The starting design is an antibody Fv set against a bacterial antibiotic biosynthesis monooxygenase. Every structure here is computed, and every verdict on binding is inferred from those models, with nothing measured.

Target: MSYGLQVTLEAKDGRQEDLAQFLRDSLTPVLGEPGTTTWYSYRITDSLFGIYDTFPDEAARDAHLSGEVATALQGAAGEFLAGPPTVRKVDIIAAKAAG

Starting design: VH: QVQLQESGPGLVKPSETLSLTCTVSGGSISDRNYEWGWIRQPPGKGLEWIGSISASGSTDYNPSLKSRVTISVDTSKNQFSLKMNSMTAADTAVYYCARIVFVWSGTETYTLTAFIAYWGQGTLVTVSS VL: QSALTQPPSVSGAPGQRVAISCTGSSANIGTLVAVHWYQQLPRTAPKLLIYGTSKRASGVPDRFSGSQSGTSASLVITGLQPEDEADYFCQSQESNSFVLVFGTGTKVTVL

Computed backbone of the complex, before any changes:
């Protein structure tokens, strides 16, 4: 059973593209995390964004939660975010991957 | 050790603008791990958050005060400032500057929460004719 | 929402246990928002005591502890000492913003 994280982020007015760029830049450290199986960052509305990622076990998920992206977001929160992000742990019930 | 020191007038006339400055020593206002804030306390009463600013100038304000408050940062002087327009007797308070920290908190659901790691000494501002 | 609700005062003899409640709504205190605590000694600025609901700030004795359940948080002082006589404020924030909200304050008296 794969383990996941669901993240919701809201950008401050006038900071929407700064948050989008932060999410693009976050891919680099994520690519260096062997325990992060999949990682998607996405835009829902102009100001509302999300991250969805998966892990093979809880230890890998815990390592990501204390990793470089979480630390960077902690420092960037007051810059780009309208309020606190929400990070929820999920148990993946079913999944389909292409190919 | 970081220290925060408020400076500015102790007496302001009604309808005038309060201007306070906080000087940071023992640390850098440009450190992206921190934000900088103002809190006030009327004599014998509780605490009210006024607003916060990042090193790059991004602000958050108390909605009840937002229309008359401006917070600014001067990284070259390691200072941040508060301006509050249209002062009244109800604005008489001790004004504190503060260093604010975000931290991850939670177990199954995590979020960022903000707290005041360091407080200035406070400066009393009296609004009187 | 102007403030989190705290009792105006609590008291105890030296060595005893006192508890201070901090009550809000799900928007102020809930599963997503932690509570922080400050100690304000007479005629001084507040000082951070507890952050992230239960973590002690540097130099804070282990007789101070914090917890949270539902829309309520608690600060507990065990082994009460004369120097603990102070005002104590809780602080949280709105769940959808970085608007900080303080509690009404509790005076702790050591008998």
């Amino acid at each position: 059973m794969s383990y996941g994280l669901q993240v919701t982020l809201e950008a401050k007015d006038g900071r929407q593209e700064d948050l989008a760029q932060f999410l693009r830049d976050s891919l680099t450290p994520v690519l260096g995390e062997p325990g992060t199986t999949t990682w998607y960052s996405y835009r829902i509305t102009d100001s509302l964004f999300g991250i969805y990622d998966t892990f093979p076990d809880e230890a890998a998920r815990d390592a990501h939660l204390s990793g470089e992206v979480a630390t960077a977001l902690q420092g960037a929160a007051g810059e780009f975010l309208a309020g606190p992000p929400t990070v929820r742990k999920v148990d993946i019930i079913a999944a389909k991957a292409a190919g | 050790q970081v220290q925060l020191q408020e400076s500015g007038p102790g007496l302001v006339k009604p309808s005038e603008t309060l201007s306070l400055t906080c000087t940071v020593s023992g640390g850098s206002i440009s450190d992206r791990n921190y934000e900088w804030g103002w809190i006030r306390q009327p004599p014998g009463k509780g605490l009210e958050w006024i607003g916060s600013i990042s090193a790059s100038g991004s602000t958050d304000y108390n909605p009840s005060l937002k229309s008359r408050v401006t917070i600014s940062v001067d990284t070259s002087k390691n200072q941040f400032s508060l301006k509050m327009n249209s002062m009244t007797a109800a604005d008489t308070a001790v004004y504190y500057c503060a260093r604010i920290v975000f931290v991850w908190s939670g177990t199954e659901t995590y979020t960022l929460t903000a707290f005041i790691a360091y407080w200035g000494q406070g400066t009393l501002v009296t609004v009187s004719s | 929402q102007s403030a989190l609700t705290q009792p105006p005062s609590v008291s105890g003899a030296p060595g005893q246990r006192v508890a201070i409640s901090c009550t809000g709504s799900s928007a102020n205190i809930g599963t997503l928002v932690a509570v922080h605590w400050y100690q304000q000694l007479p005629r001084t600025a507040p000082k951070l005591l507890i952050y992230g609901t239960s973590k002690r700030a540097s130099g804070v004795p282990d007789r101070f502890s914090g917890s949270q359940s539902g829309t309520s948080a608690s600060l507990v002082i065990t082994g009460l000492q004369p120097e603990d006589e102070a005002d104590y404020f809780c602080q949280s924030q709105e769940s959808n913003s970085f608007v900080l909200v303080f509690g009404t304050g509790t005076k702790v008296t050591v008998l």

Numbering runs sequentially along each chain, not by an antibody scheme. Binder residues carry VH or VL, and all others belong to the target.

CDR-H3 lies between a target helix and a strand. VH Phe102, Trp104 and Leu112 gather around Gln74 on the helix, while VH Glu108 and Tyr110 pair their backbones with Lys89 and Val87 on the strand. CDR-H2 brings polar groups to Glu79 and Lys12, and VL Phe98 covers Ala77 and the loop from Leu81 to Pro84. This design is the first parent, the best so far, against which variants are compared.

Which direction does affinity move with VH S58R/Y110D/T111S?

Prediction: Sharply downward. The variant has no reliable placement, so only the old contacts can guide us. VH Ser58 hydrogen-bonds to Lys12, which arginine might repel. Aspartate puts a charge where VH Tyr110 covers Leu65 and Val87, and VH Thr111, which bonds to the Pro85 backbone, loses a methyl group. Any of these could contribute.

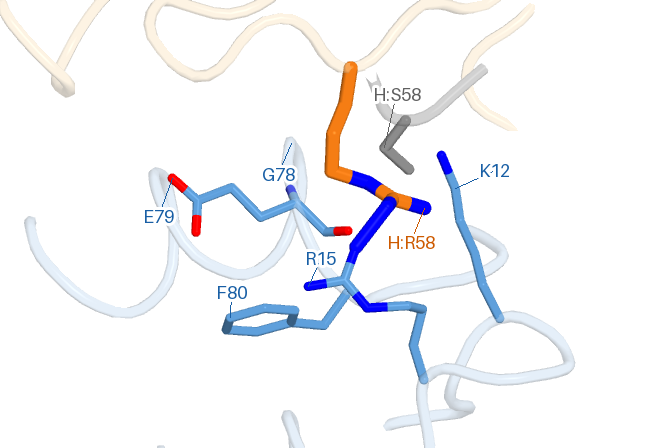
VH S58R near Lys12, Arg15 and Glu79, with the old side chain gray, the new one orange and target residues blue. Dashes in these pictures mark polar contacts in a single prediction; the description keeps to bonds found in a majority of the models.

Does VH S56P/F102L/L112P reduce binding to the target?

Prediction: Yes, greatly. The complex cannot be modelled with confidence. In the parent, VH Ser56 hydrogen-bonds to Glu79, VH Phe102 rests against Gln74 and Ala77, and VH Leu112 spans Gln74 and Pro85. Prolines restrict the backbone and remove its amide hydrogen, so both loops may be distorted.

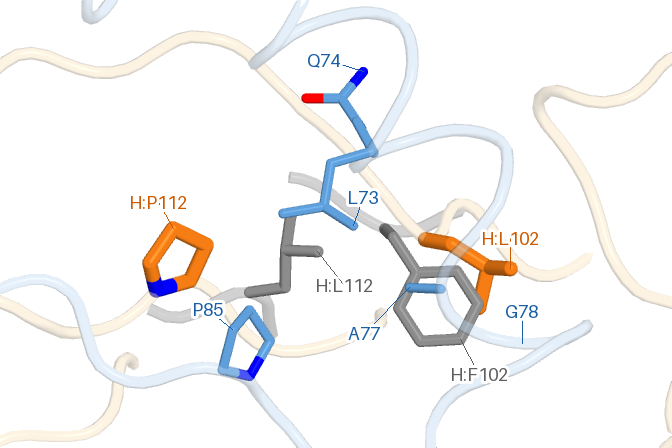
VH L112P/F102L overlaid on the parent's pose, beside Gln74, Ala77 and Pro85.

Does VH F102L/T107W/L112S leave affinity intact?

Prediction: No, it drops steeply. Again no dependable pose emerges, this time without proline. VH Thr107 only grazes Lys89, but the other substitutions shrink hydrophobic side chains that meet Gln74, which plausibly loosens the fit against the helix.

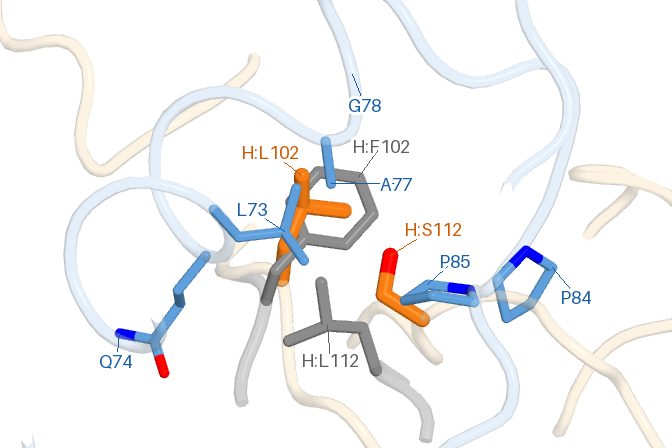
VH F102L/L112S overlaid on the parent's pose, near Gln74, Ala77 and Pro85.

Which way does affinity go with VH S56K/S58D and VL F98L?

Prediction: Downward. VH Lys56 and Arg32 gain salt bridges to Glu79, and VH Asp58 gains one to Arg15. However, VH Ser58 and Thr59 lose their hydrogen bonds to Lys12, and VL Leu98 misses Ala77 and Leu81, which the ring reached. The new charge pairs apparently cannot cover these losses.

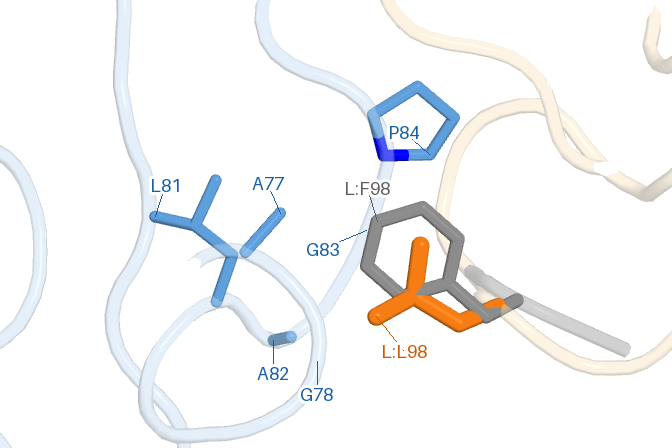
VL F98L beside Ala77, Leu81, Gly83 and Pro84.

Does VH S54N/Y110L with VL F98W weaken binding?

Prediction: No, it strengthens it. VL Trp98 keeps the contacts with Ala77, Gly83 and Pro84 and adds a hydrogen bond to the Leu81 backbone, which phenylalanine's ring cannot donate. VH Leu110 preserves the pairing with Val87, while VH Asn54 only skims Glu79 and CDR-H2 sheds some hydrogen bonds. Tryptophan is an attractive explanation, though it is not tested alone. This variant becomes the parent.

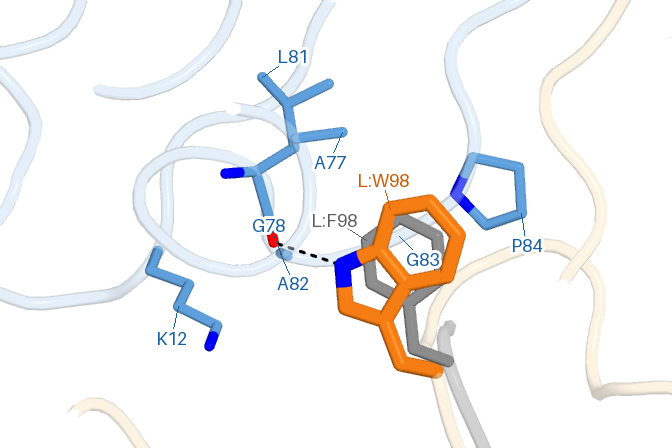
VL F98W against Ala77, Leu81, Gly83 and Pro84.

Does affinity survive VH D60W/W104V/L112Y?

Prediction: No, it falls heavily. With no trustworthy pose, consider what is removed. VH Asp60 supplies the salt bridge to Lys12. VH Trp104 reaches from Leu73 to Val87 and bonds to the Ala70 backbone, neither of which valine is likely to manage. Tyrosine may also crowd the space that VH Leu112 fills.

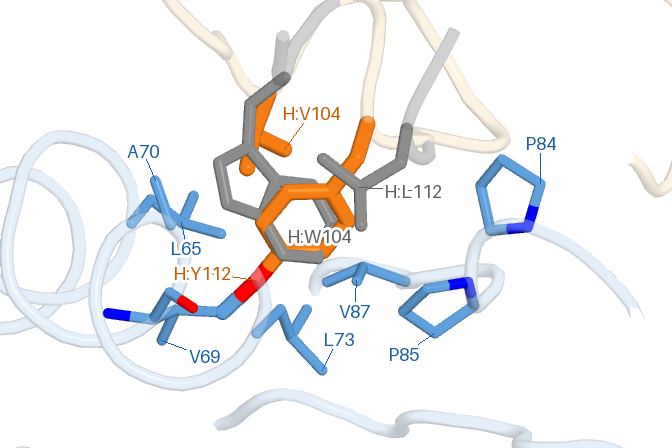
VH L112Y/W104V among Ala70, Leu73, Pro85 and Val87.

Where do VH S105Y/E108D and VL S97T take affinity?

Prediction: Upward. Local contacts do not explain it: VH Tyr105 has no lasting hold on the target, VH Asp108 keeps the backbone pairing with Lys89, and VL Thr97 remains peripheral. Elsewhere, VH Ser58 regains its bond to the Glu79 backbone and VH Phe102 settles against Ala77, while VH Trp104 loses its bond to Ala70. The benefit may be indirect. This variant is the new parent.

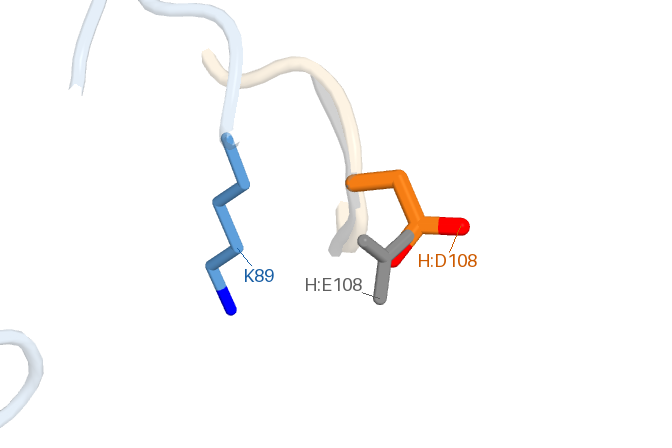
VH E108D next to Lys89.

Does VH F102T/T107E with VL T97W reduce binding?

Prediction: Yes, it does. VH Thr102 retains a backbone bond to Gln74 but gives up the ring's coverage of Ala77 and Gly78, and VH Ser56 and Ser58 lose contacts with Glu79. VH Glu107 keeps the backbone bond to Lys89, and VL Trp97 gains no firm contact, so nothing obvious compensates.

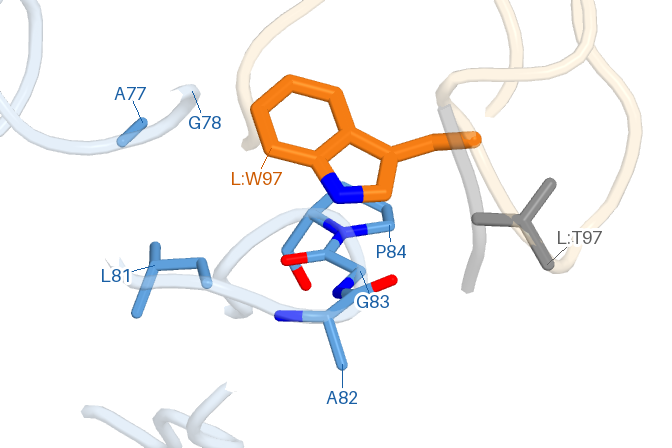
VL T97W near Ala82, Gly83 and Pro84.

Is affinity preserved with VH T109Q/L110I/L112N?

Prediction: No, it drops a long way. VH Gln109 stays marginal, and VH Ile110 keeps its backbone pairing but loses side-chain contact with Leu65 and Val87. VH Asn112 still meets Pro85 but leaves Gln74, and VH Phe102 slips off Ala77. A polar amide is probably a poor substitute for leucine between helix and loop.

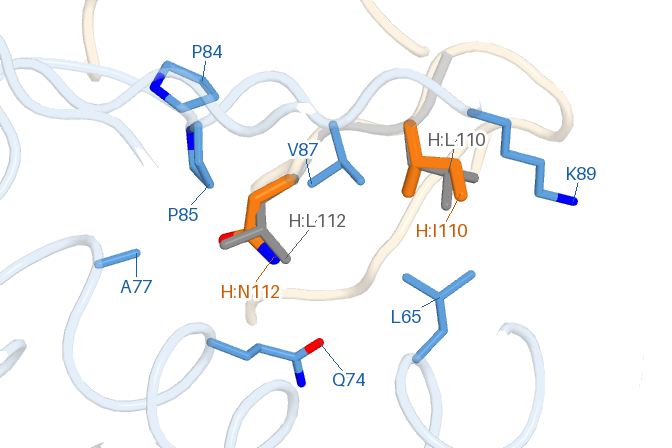
VH L110I/L112N near Leu65, Gln74, Pro85 and Val87.

In which direction does VH D60E/T107S/L110F move affinity?

Prediction: Nowhere; it stays about level. VH Glu60 maintains the salt bridge to Lys12, and VH Phe110 covers Leu65 and Val87 while also reaching Lys89. VH Ser107 loses the backbone bond to Lys89, so gains and losses may cancel. The parent stays.

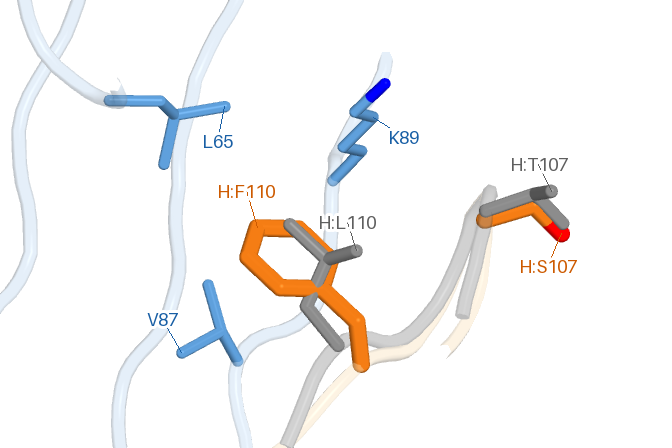
VH L110F/T107S beside Leu65, Val87 and Lys89.

Does VH E35A/F102V/T111L lessen binding?

Prediction: Yes, by a wide margin. VH Ala35 gives up only faint contacts, but VH Val102 no longer covers Ala77 and Gly78. VH Leu111 lies against Thr86 and lacks the hydroxyl that bonded to the Pro85 backbone. Those losses on helix and loop are the likelier causes.

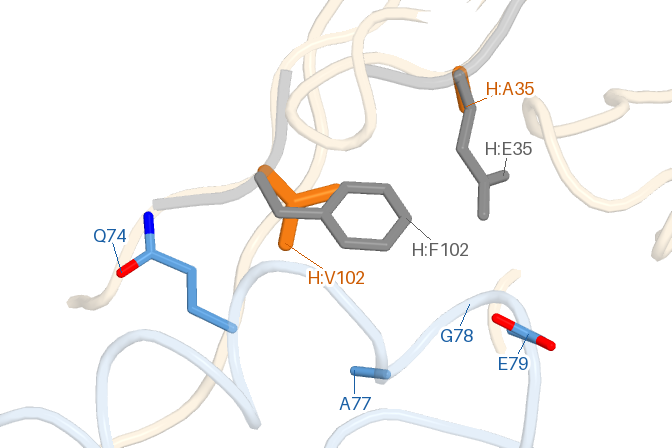
VH F102V/E35A facing Gln74, Ala77, Gly78 and Glu79.

Does VH E35T/F102H with VL T97V leave affinity intact?

Prediction: No, affinity actually increases. VH His102 keeps the backbone bond to Gln74 and, unlike threonine or valine, still reaches Ala77. VH Thr35 removes a negative charge near Glu79, perhaps easing repulsion, while VL Val97 stays at the margin. VH Trp104 recovers its bond to Ala70 and VH Asn54 closes on Glu79, though VH Leu110 leaves Leu65. The substitutions share the credit, and this variant becomes the parent.

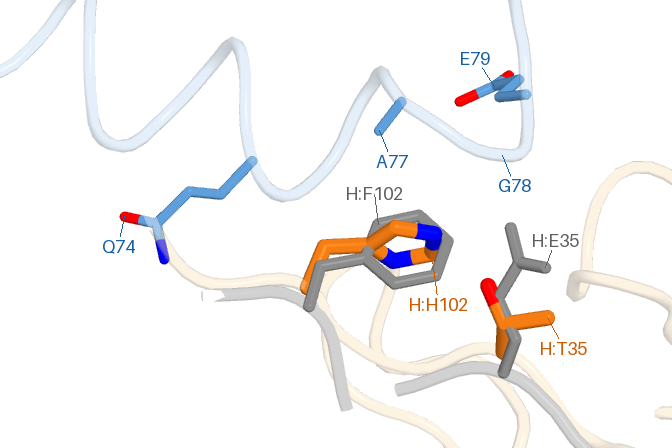
VH F102H/E35T facing Gln74, Ala77, Gly78 and Glu79.

Which direction does affinity move with VH S58R/V103T/T111A?

Prediction: Far downward. VH Arg58 forms a salt bridge with Glu79, but the binder shifts, and VH Arg32, Asn54 and Ser56 all lose that residue. VH Ala111 cannot make the side-chain bond to Pro85, and VH Thr103 drifts from Gln74. Arginine may simply be too long for the space serine occupies.

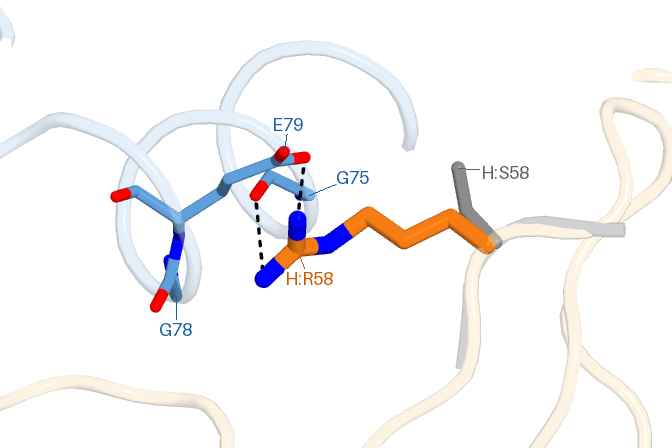
VH S58R near Gly75, Gly78 and Glu79, with the parent overlaid on the new pose.

Does VH R32G/V103G with VL W98Y reduce binding?

Prediction: Yes, severely. VH Gly32 forfeits the salt bridge to Glu79, and CDR-H2 loses contacts there as the pose changes. VL Tyr98 bonds to the Gln74 backbone, abandoning tryptophan's bonds to Ala77 and Leu81 and its hold on Gly83 and Pro84. VH Gly103 still brushes Gln74 but may make its loop too flexible.

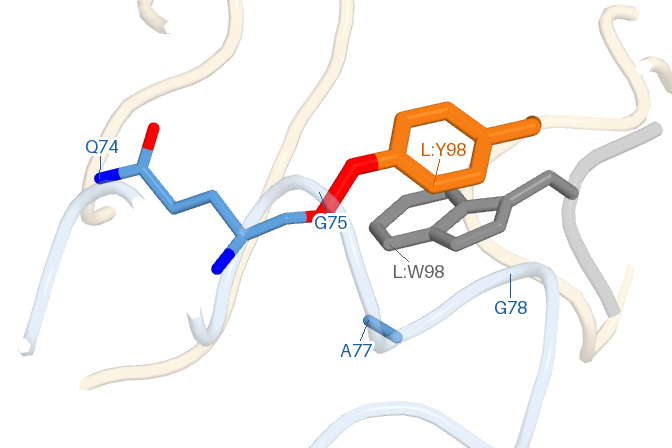
VL W98Y near Gln74, Ala77 and Gly78, with the parent overlaid on the new pose.

Does affinity remain intact with VH H102F/T109L/L110I?

Prediction: Yes, it is essentially intact. VH Phe102 covers Ala77 and Gly78, VH Leu109 leans on Arg88, and VH Ile110 meets Leu65, Val87 and Lys89. The extra contact brings no clear advantage, so the parent stays. Isoleucine's acceptability here suggests that VH L112N mattered more in the earlier variant containing both.

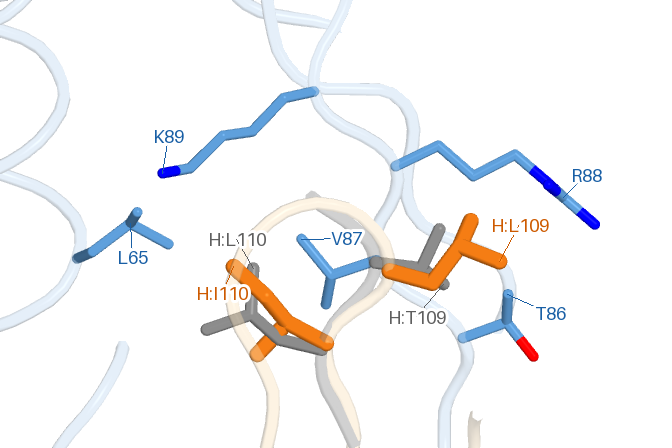
VH L110I/T109L along Leu65, Val87, Arg88 and Lys89.

Which way do VH H102F and VL S95P/W98F send affinity?

Prediction: Downward. VL Phe98 retains the contacts with Ala77, Gly83 and Pro84 but cannot hydrogen-bond to the Ala77 and Leu81 backbone. Since VH H102F was just tolerated, suspicion falls on the missing indole nitrogen, although VL Pro95, at the edge of Pro84, could also alter the loop.

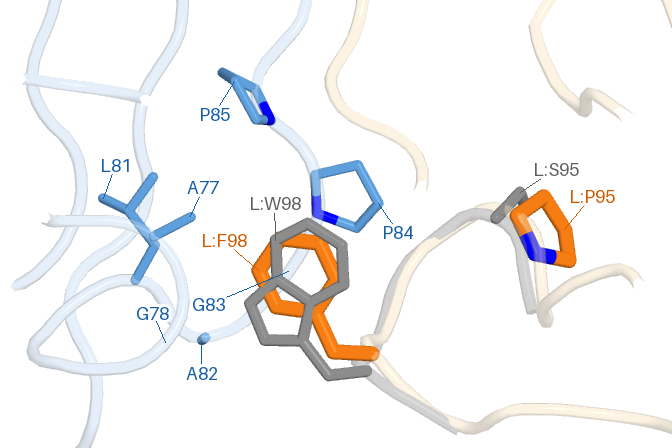
VL W98F/S95P beside Ala77, Leu81, Gly83 and Pro84.

Does VH S56T/T59V/T111N weaken binding?

Prediction: Yes, drastically. The contacts do not account for this. VH Thr56 still meets Glu79, VH Val59 keeps its backbone bond to Lys12, and VH Asn111 preserves the bond to Pro85 while adding one to Thr86. If that last substitution is responsible, threonine's branched shape may matter as well as its hydroxyl.

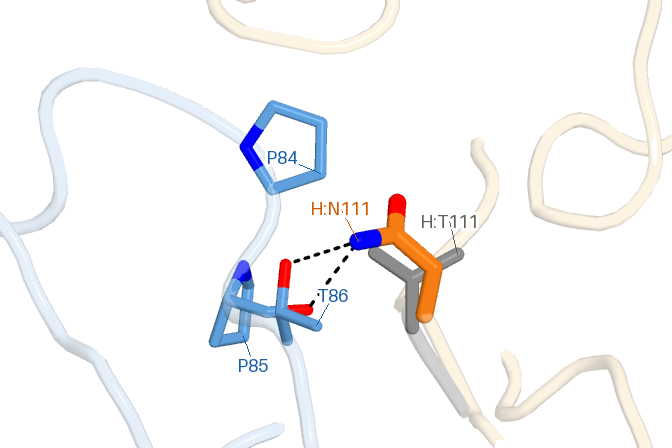
VH T111N beside Pro84, Pro85 and Thr86.

Does VH R32G/D60Y/T111V leave affinity intact?

Prediction: No, it drops sharply. The salt bridges from VH Arg32 to Glu79 and VH Asp60 to Lys12 disappear, and CDR-H2 loosens from Glu79. VH Val111 has threonine's shape without its hydroxyl and loses the bond to Pro85. With these polar anchors removed together, their separate costs are unknown.

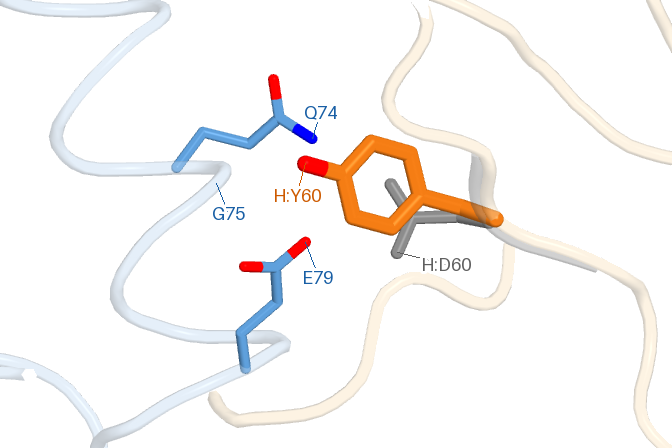
VH D60Y near Gln74, Gly75 and Glu79, with the parent overlaid on the new pose.

The best design overall is the current parent, carrying VH E35T/S54N/F102H/S105Y/E108D/Y110L and VL S97V/F98W. Its interface is modelled confidently, and it is predicted to bind far better than the start.

Final design: VH: QVQLQESGPGLVKPSETLSLTCTVSGGSISDRNYTWGWIRQPPGKGLEWIGSINASGSTDYNPSLKSRVTISVDTSKNQFSLKMNSMTAADTAVYYCARIVHVWYGTDTLTLTAFIAYWGQGTLVTVSS VL: QSALTQPPSVSGAPGQRVAISCTGSSANIGTLVAVHWYQQLPRTAPKLLIYGTSKRASGVPDRFSGSQSGTSASLVITGLQPEDEADYFCQSQESNVWVLVFGTGTKVTVL

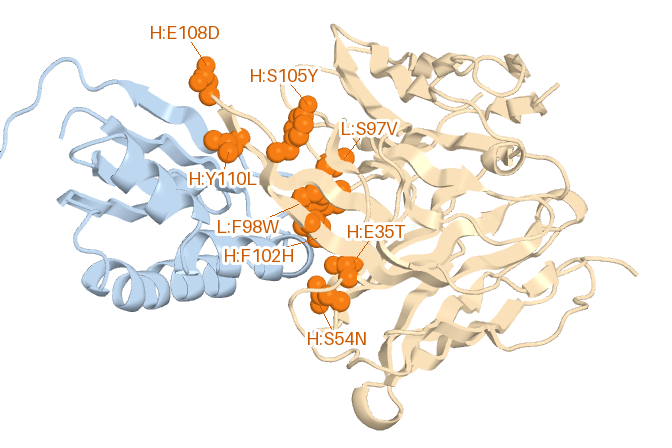
The whole final complex, with the target pale blue, the binder pale orange and side chains that differ from the start as orange spheres.

What does this target want from a binder? Between helix and strand, the predictions favor keeping VH Trp104 and Leu112, with a ring, histidine or phenylalanine, at VH 102 to reach Ala77. Along the strand they favor backbone pairing with Val87 and Lys89 and a hydrophobic side chain at VH 110, where leucine, isoleucine and phenylalanine all serve. VH Thr111 is best retained, since every variant replacing it fares much worse, though always alongside other substitutions.

On the loop ending at Pro84, the predictions favor VL Trp98, which combines a broad face with a donor for backbone carbonyls. Around the charged patch they favor VH Arg32 for Glu79, an acid at VH 60 for Lys12, and a small serine at VH 58. They argue against arginine at VH 58, small or aliphatic side chains at VH 102, prolines in the contacting loops, and any new salt bridge that displaces the contacts already there.